Client: The target is an HTH LytTR-type domain-containing protein from Christensenella.

Target sequence: MAGRECMMKVTLDIDPKYEQDEIIIRCAEMSDELLKLVALAGTSQKKVMGNLEKQTFVLEPEEIYYFESVDDRVYIYTKTEVYDCPLKLYEIEEKFGNGSFLRVNKSTIINLSKVRVLNPILNGKIEVELENGEKQIISRQYAPALKEKLGIRR

Starting binder: DDLRSRLVRSAFEAKQLYLEYRPNRRLGRMLEALVERFRRARESGDEDEMREAIEMLPEAKEIVAEALQ

The two are predicted to dock like this:
Amino acid sequence: MAGRECMMKVTLDIDPKYEQDEIIIRCAEMSDELLKLVALAGTSQKKVMGNLEKQTFVLEPEEIYYFESVDDRVYIYTKTEVYDCPLKLYEIEEKFGNGSFLRVNKSTIINLSKVRVLNPILNGKIEVELENGEKQIISRQYAPALKEKLGIRR
Amino acid sequence: DDLRSRLVRSAFEAKQLYLEYRPNRRLGRMLEALVERFRRARESGDEDEMREAIEMLPEAKEIVAEALQ
Repeated sequence: MAGRECMMKVTLDIDPKYEQDEIIIRCAEMSDELLKLVALAGTSQKKVMGNLEKQTFVLEPEEIYYFESVDDRVYIYTKTEVYDCPLKLYEIEEKFGNGSFLRVNKSTIINLSKVRVLNPILNGKIEVELENGEKQIISRQYAPALKEKLGIRR
Repeated sequence: DDLRSRLVRSAFEAKQLYLEYRPNRRLGRMLEALVERFRRARESGDEDEMREAIEMLPEAKEIVAEALQ
């Protein structure tokens, strides 16, 4: 029993015939670590809809730098464009909360995979610089969550 | 498009110009001031301030274009 719990095999089956990627988990009991793998696999395939000039665009999460609410309307910021978002910030947190997106103040959700630099500043805030050079302020309330998600040691 | 949407899109363009031209001291200072004007207009919610910021963007683009010649 104990020895079998320590034995984990990884098998790769790579073939051009597969049109859809899959992960198969075989286990006697579902562990918390395996549940995290299932959750991660589920979030990697989600798309985001953005509206611009009466057109709907299908956006990959990797294109998105951040979401921002302005007067109760949510906007999606990519490297080159701004889209209207049909979701509210809390719905985005619900959908993407297990991935790289994190609420960082009252109005903003940042893609942590786009963060290049972290600079602590006054009043317990953190300034982040994104890969495009843009800066965003992490309010004091959200700074602990940011540090935890990025794995930053004290 | 309504005024809020125009403000958001124009502010994005101003930020993109600033990020591209900030190494030029003169253009960088002008573009930084423009970006700050958008931020203040959004915070105030004053529609006249929003329209003024939006109207400054074409002028800033013209100044940048002239500097590149």

Consultant: Every structure and every effect on binding discussed here is computed rather than measured.

Client: In the first trial, does the R9E, F12I, R42K variant outperform the starting design, our reference?

Consultant: No, it is predicted to underperform badly. In the reference, binder Arg9 and Arg42 form salt bridges with target Asp84 and Glu68, while binder Phe12 rests against target Tyr77, Thr80, Glu81 and Val82. The variant has no reliable pose, and the blame cannot be divided among its substitutions.

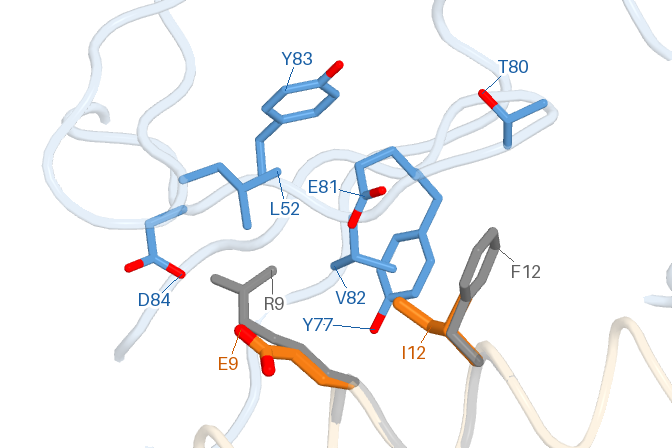
F12I and R9E overlaid on the reference pose near target Tyr77, Val82 and Asp84, with old side chains gray, new ones orange and target residues blue. Throughout, dashed lines are the polar contacts of just the one model drawn; the text counts only contacts that most of the models share.

Client: What affinity change is expected for D2L with R22P?

Consultant: A predicted decrease. Binder Asp2 loses its salt bridge to target Arg73, and binder Arg22 its faint contact with target Gly133. Neither replacement makes a lasting contact, and proline may also strain the first helix.

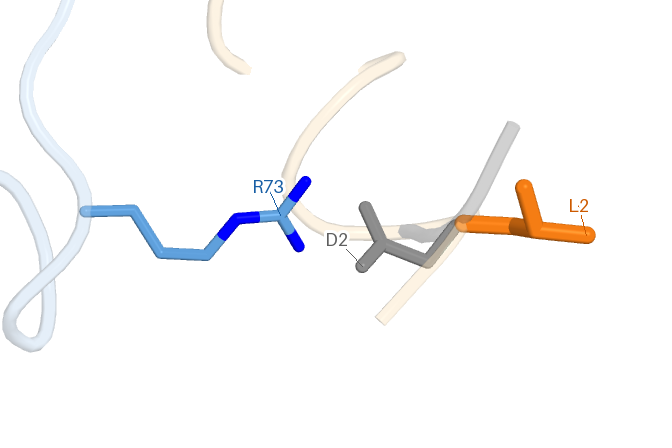
D2L beside target Arg73.

Client: Is V8I with R9Q an improvement?

Consultant: No, it is predicted to be a large step backward. Binder position 8 keeps target Tyr75 but trades Val70 for Val82. Binder Gln9 also leans on Val82, without the Asp84 salt bridge, so the lost charge may matter.

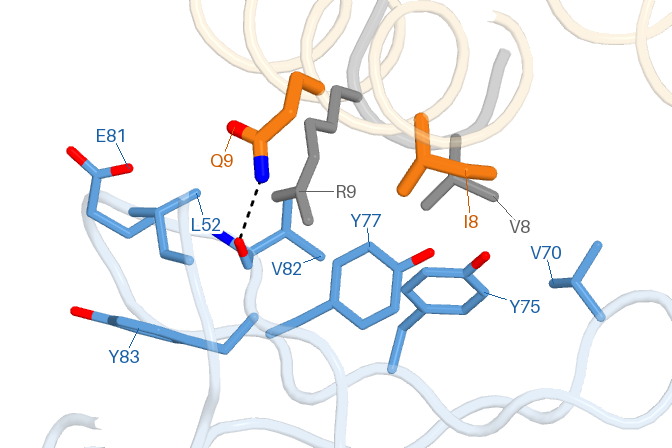
V8I and R9Q with target Val70, Tyr75 and Val82.

Client: Describe how R9A alone binds compared with the reference.

Consultant: Far more weakly, by prediction. Alanine cannot reach target Asp84, and the bridge from binder Asp2 to target Arg73 disappears too. This suggests that Arg9 steadies the interface beyond its own contact.

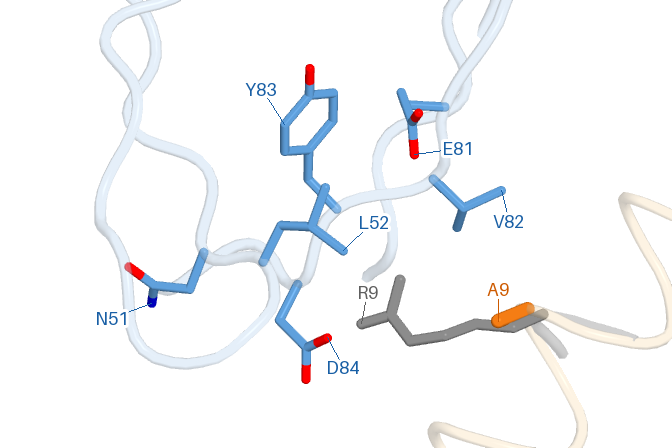
R9A with target Val82 and Asp84.

Client: Does L7F with Q16M disrupt association?

Consultant: No, predicted association is promoted, and this becomes the reference. Binder position 16 exchanges a hydrogen bond to the backbone of target Lys79 for packing against Glu134, while position 7 has no stable target contact either way. Elsewhere, binder Ser5 gains a hydrogen bond to target Asp84, Arg9 gains one to the target's Asn51 backbone, and Val8 reaches target Tyr77. The helix may seat better, though neither substitution is tested alone.

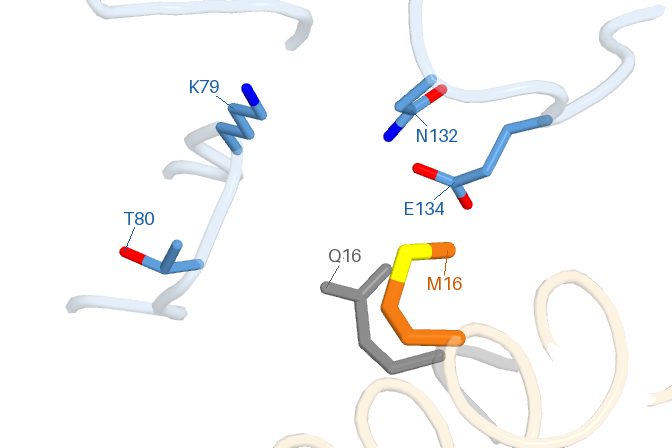
Q16M with target Lys79 and Glu134.

Client: With R4Q and R42H, does the binder still hold on as well?

Consultant: No, it is expected to hold on less well. Binder Gln4 hydrogen-bonds to target Tyr75 and the Val70 backbone, replacing a salt bridge to Asp71. Binder His42 loses the bridge to target Glu68 and only grazes Val70, and binder Val8 leaves target Tyr77. The new bonds apparently cannot cover those losses.

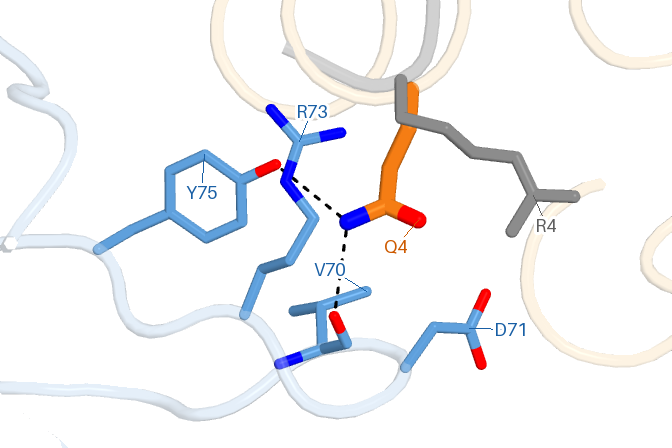
R4Q with target Val70, Asp71 and Tyr75.

Client: Is it correct to say that R4L outperforms the reference?

Consultant: Yes, in predicted binding it does, so it is carried forward. Binder Leu4 gives up the salt bridge with target Asp71 but still lies against that residue, and adds Val70 and Arg73. Nonpolar packing seems to be worth more here than the charge pair.

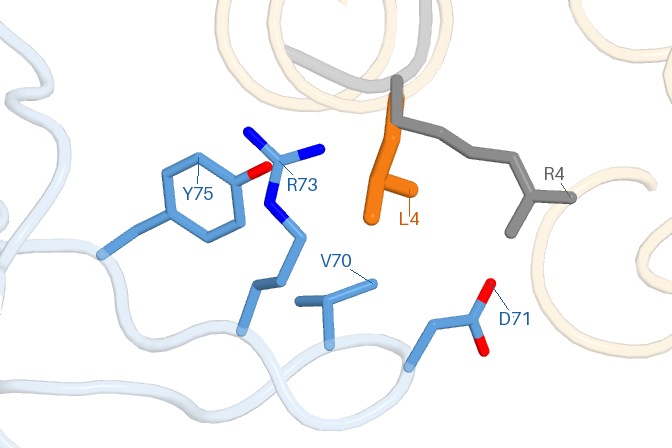
R4L with target Val70, Asp71 and Arg73.

Client: What is the expected affinity change for V8G, R9Y and R42E?

Consultant: A large computed decrease, with no dependable pose. Glycine removes the binder side chain that covers target Val70, Tyr75 and Tyr77. Tyrosine offers target Asp84 no positive charge, and binder Glu42 would face the target's like-charged Glu68. Any of these could contribute.

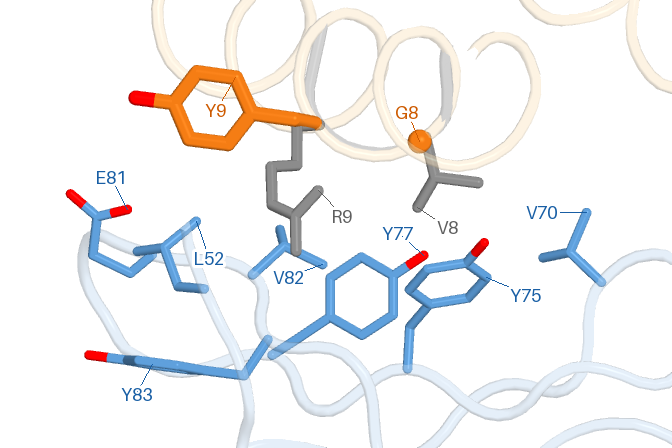
R9Y and V8G overlaid on the reference pose near target Val70, Tyr75 and Val82.

Client: Do A11R, L19I and M50R together improve on the reference?

Consultant: Yes, a predicted improvement, and all three enter the reference. Two binder positions that had no regular partner now form salt bridges: Arg11 with target Glu68, and Arg50, on the third helix, with target Asp71. Binder Ile19 meets target Gly133 and Glu134 as leucine did. Binder Leu4 also gains target Tyr75, and Arg42 bonds to the target's Ser69 backbone. The added charge pairs are a plausible cause, but this trial does not isolate them.

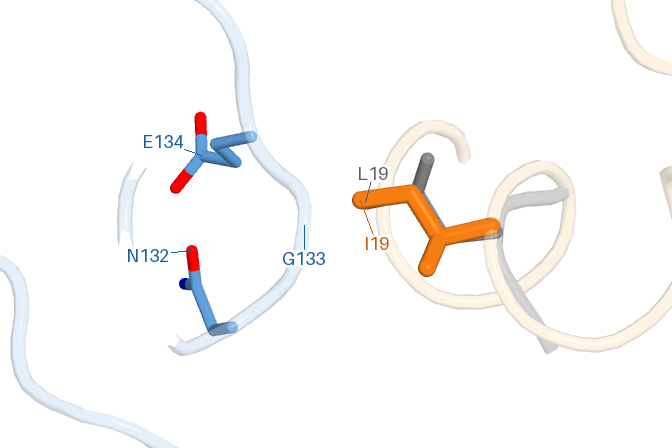
L19I with target Gly133 and Glu134.

Client: How does the V8W, F12L variant bind by comparison?

Consultant: It is modelled to bind much more weakly, and cannot be placed with confidence. Binder Val8 and Phe12 both touch target Tyr77. Tryptophan may overcrowd the first site, while leucine may underfill the second.

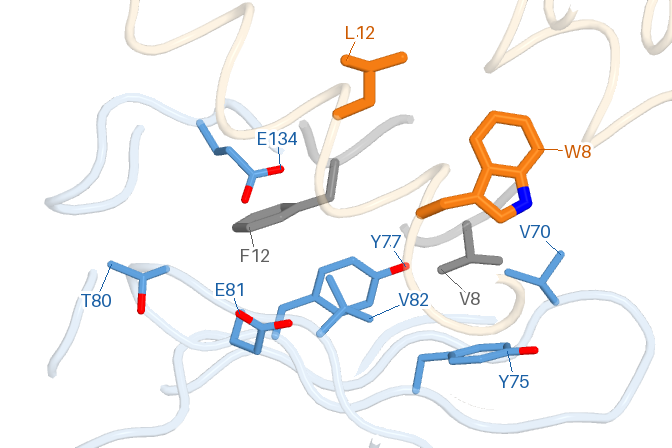
F12L and V8W overlaid on the reference pose near target Tyr75, Tyr77 and Val82.

Client: Does D2N disrupt the association?

Consultant: Yes, predicted association is severely disrupted, leaving no trustworthy pose. Binder Asp2, in a loop, pairs with target Arg73. Asparagine is similar in size but neutral, which points to the charge, consistent with the earlier trial containing D2L.

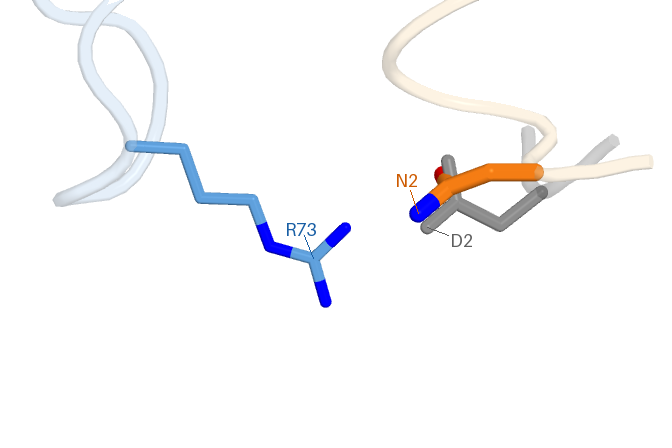
D2N beside target Arg73.

Client: Does K15R hold onto the target as well as before?

Consultant: No, its predicted hold is far poorer, and its pose uncertain. Binder Lys15 forms a salt bridge with target Glu134. Arginine keeps that charge, so the contacts do not explain the loss.

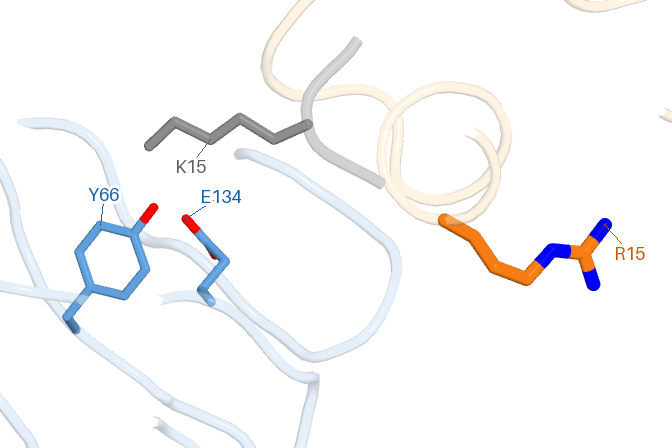
K15R overlaid on the reference pose near target Tyr66 and Glu134.

Client: Would you say L4I, R9E and I19L outperform the reference?

Consultant: No, the variant falls far short in predicted binding and has no settled pose. Binder position 19 reverts to a tolerated residue, and position 4 stays nonpolar. Suspicion therefore falls on Glu9, which would put an acid beside target Asp84.

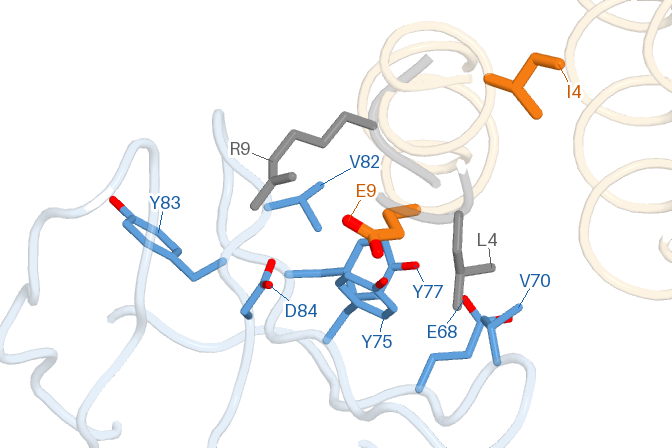
R9E and L4I overlaid on the reference pose near target Val70, Tyr75 and Asp84.

Client: How should affinity change with S5G, R9M and R22Y?

Consultant: A steep decrease is predicted, without a reliable pose. Glycine removes the binder hydroxyl that now bonds to target Arg73 and Tyr75, and methionine cannot form a salt bridge with target Asp84. Replacing binder Arg22 might ease repulsion from target Lys135, but any benefit is outweighed.

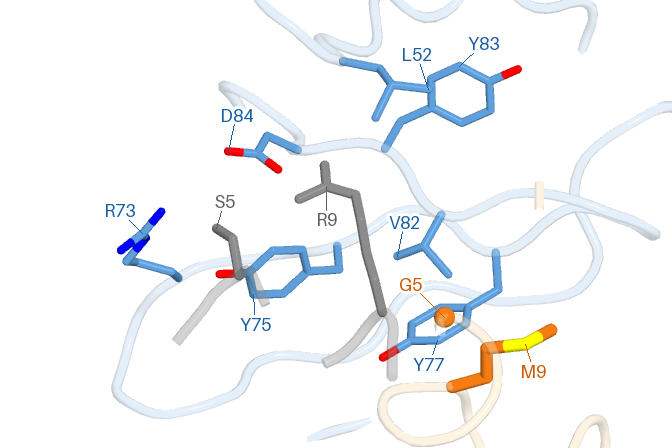
R9M and S5G overlaid on the reference pose near target Arg73, Tyr75 and Asp84.

Client: Is the L4Q, R9W, R42L variant an improvement?

Consultant: No, it is a major predicted setback. Binder Trp9 keeps contact with target Leu52 and Val82 but lacks the Asp84 bridge, while binder Gln4 and Leu42 only brush the target. The binder shifts, and its Ser5, Val8 and Met16 lose target Tyr75, Tyr77 and Glu134, respectively. Bulk seems a poor replacement for charge.

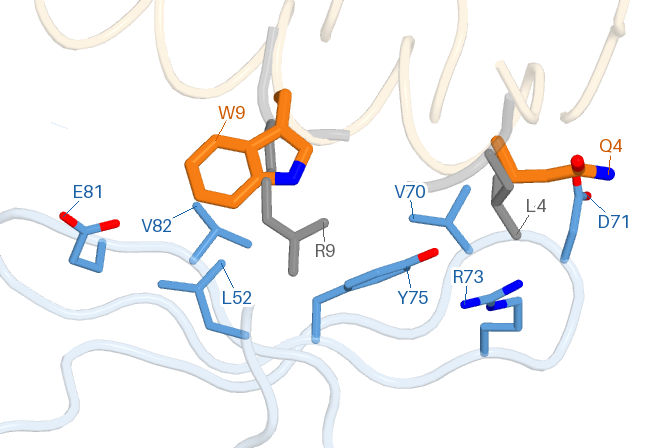
R9W and L4Q with target Leu52, Asp71, Tyr75 and Val82.

Client: Describe the binding of R9E on its own.

Consultant: It is predicted to be far weaker than the reference's, with no convincing pose. Binder Arg9 lies along target Leu52 and Val82, hydrogen-bonds to the Val82 backbone and pairs with Asp84. Glutamate is shorter and probably repels Asp84. This substitution is enough for a large loss, though that does not clear its companions in earlier trials.

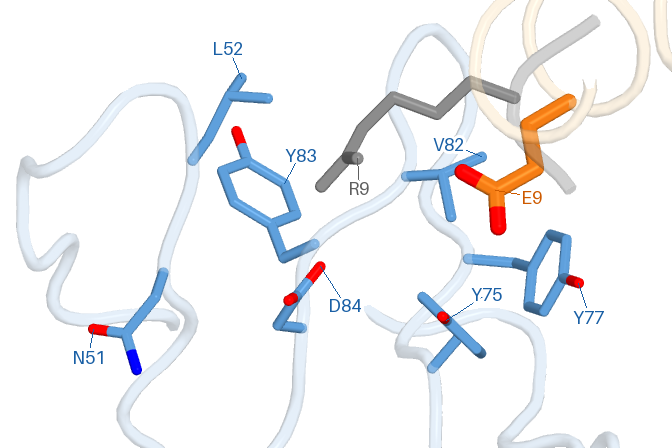
R9E overlaid on the reference pose near target Leu52, Val82 and Asp84.

Client: Do S5G, F12V and R42D disrupt association?

Consultant: Yes, heavily, according to the prediction, which yields no firm pose. The binder loses Ser5's hydroxyl and Phe12's broad ring, and its Asp42 would face target Glu68. Each could hurt, but their shares are unknown.

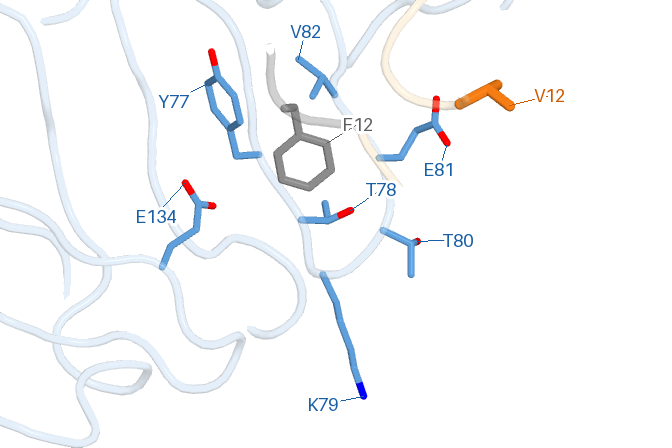
F12V overlaid on the reference pose near target Tyr77, Thr80, Glu81 and Val82.

Client: Which design is best overall?

Consultant: The one carrying R4L, L7F, A11R, Q16M, L19I and M50R. Its predicted binding is far better than the starting design's, and its interface is modelled with confidence.

Final binder: DDLLSRFVRSRFEAKMLYIEYRPNRRLGRMLEALVERFRRARESGDEDERREAIEMLPEAKEIVAEALQ

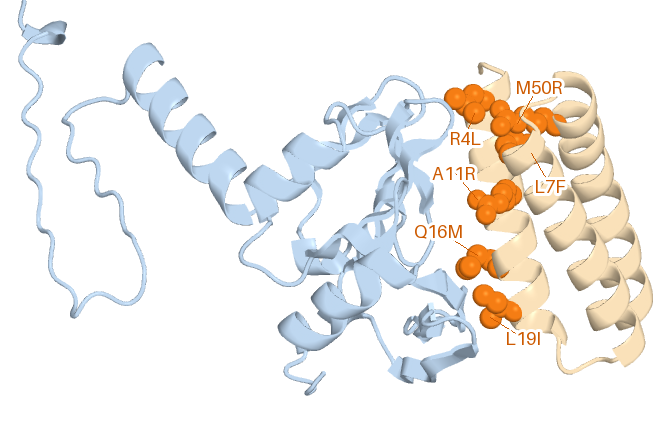
The final complex, with the target pale blue, the binder pale orange and side chains that differ from the start as orange spheres.

Client: What does this target want from a binder?

Consultant: The predictions favor a helix that lays nonpolar side chains on the target's strands. Binder Leu4 and Val8 cover the area around target Val70 and Tyr75, and the aromatic Phe12 covers target Tyr77 and Val82. Binder Met16 and Ile19 extend the packing to target Glu134, though both are supported only in combination with other substitutions.

Around that core, they favor complementary charges. Single substitutions give the clearest support to binder Arg9 facing target Asp84, Asp2 facing target Arg73, and Lys15 facing target Glu134. Grouped substitutions support binder Arg11 and Arg42 at target Glu68, Arg50 at target Asp71, and a hydrogen-bonding Ser5.

They disfavor neutralizing or reversing those charges, above all at binder position 9, and even exchanging Lys15 for arginine. Resizing Val8 or shrinking Phe12 also looks risky. Position 4 is the exception on charge, where leucine packing is predicted to serve better than an arginine salt bridge.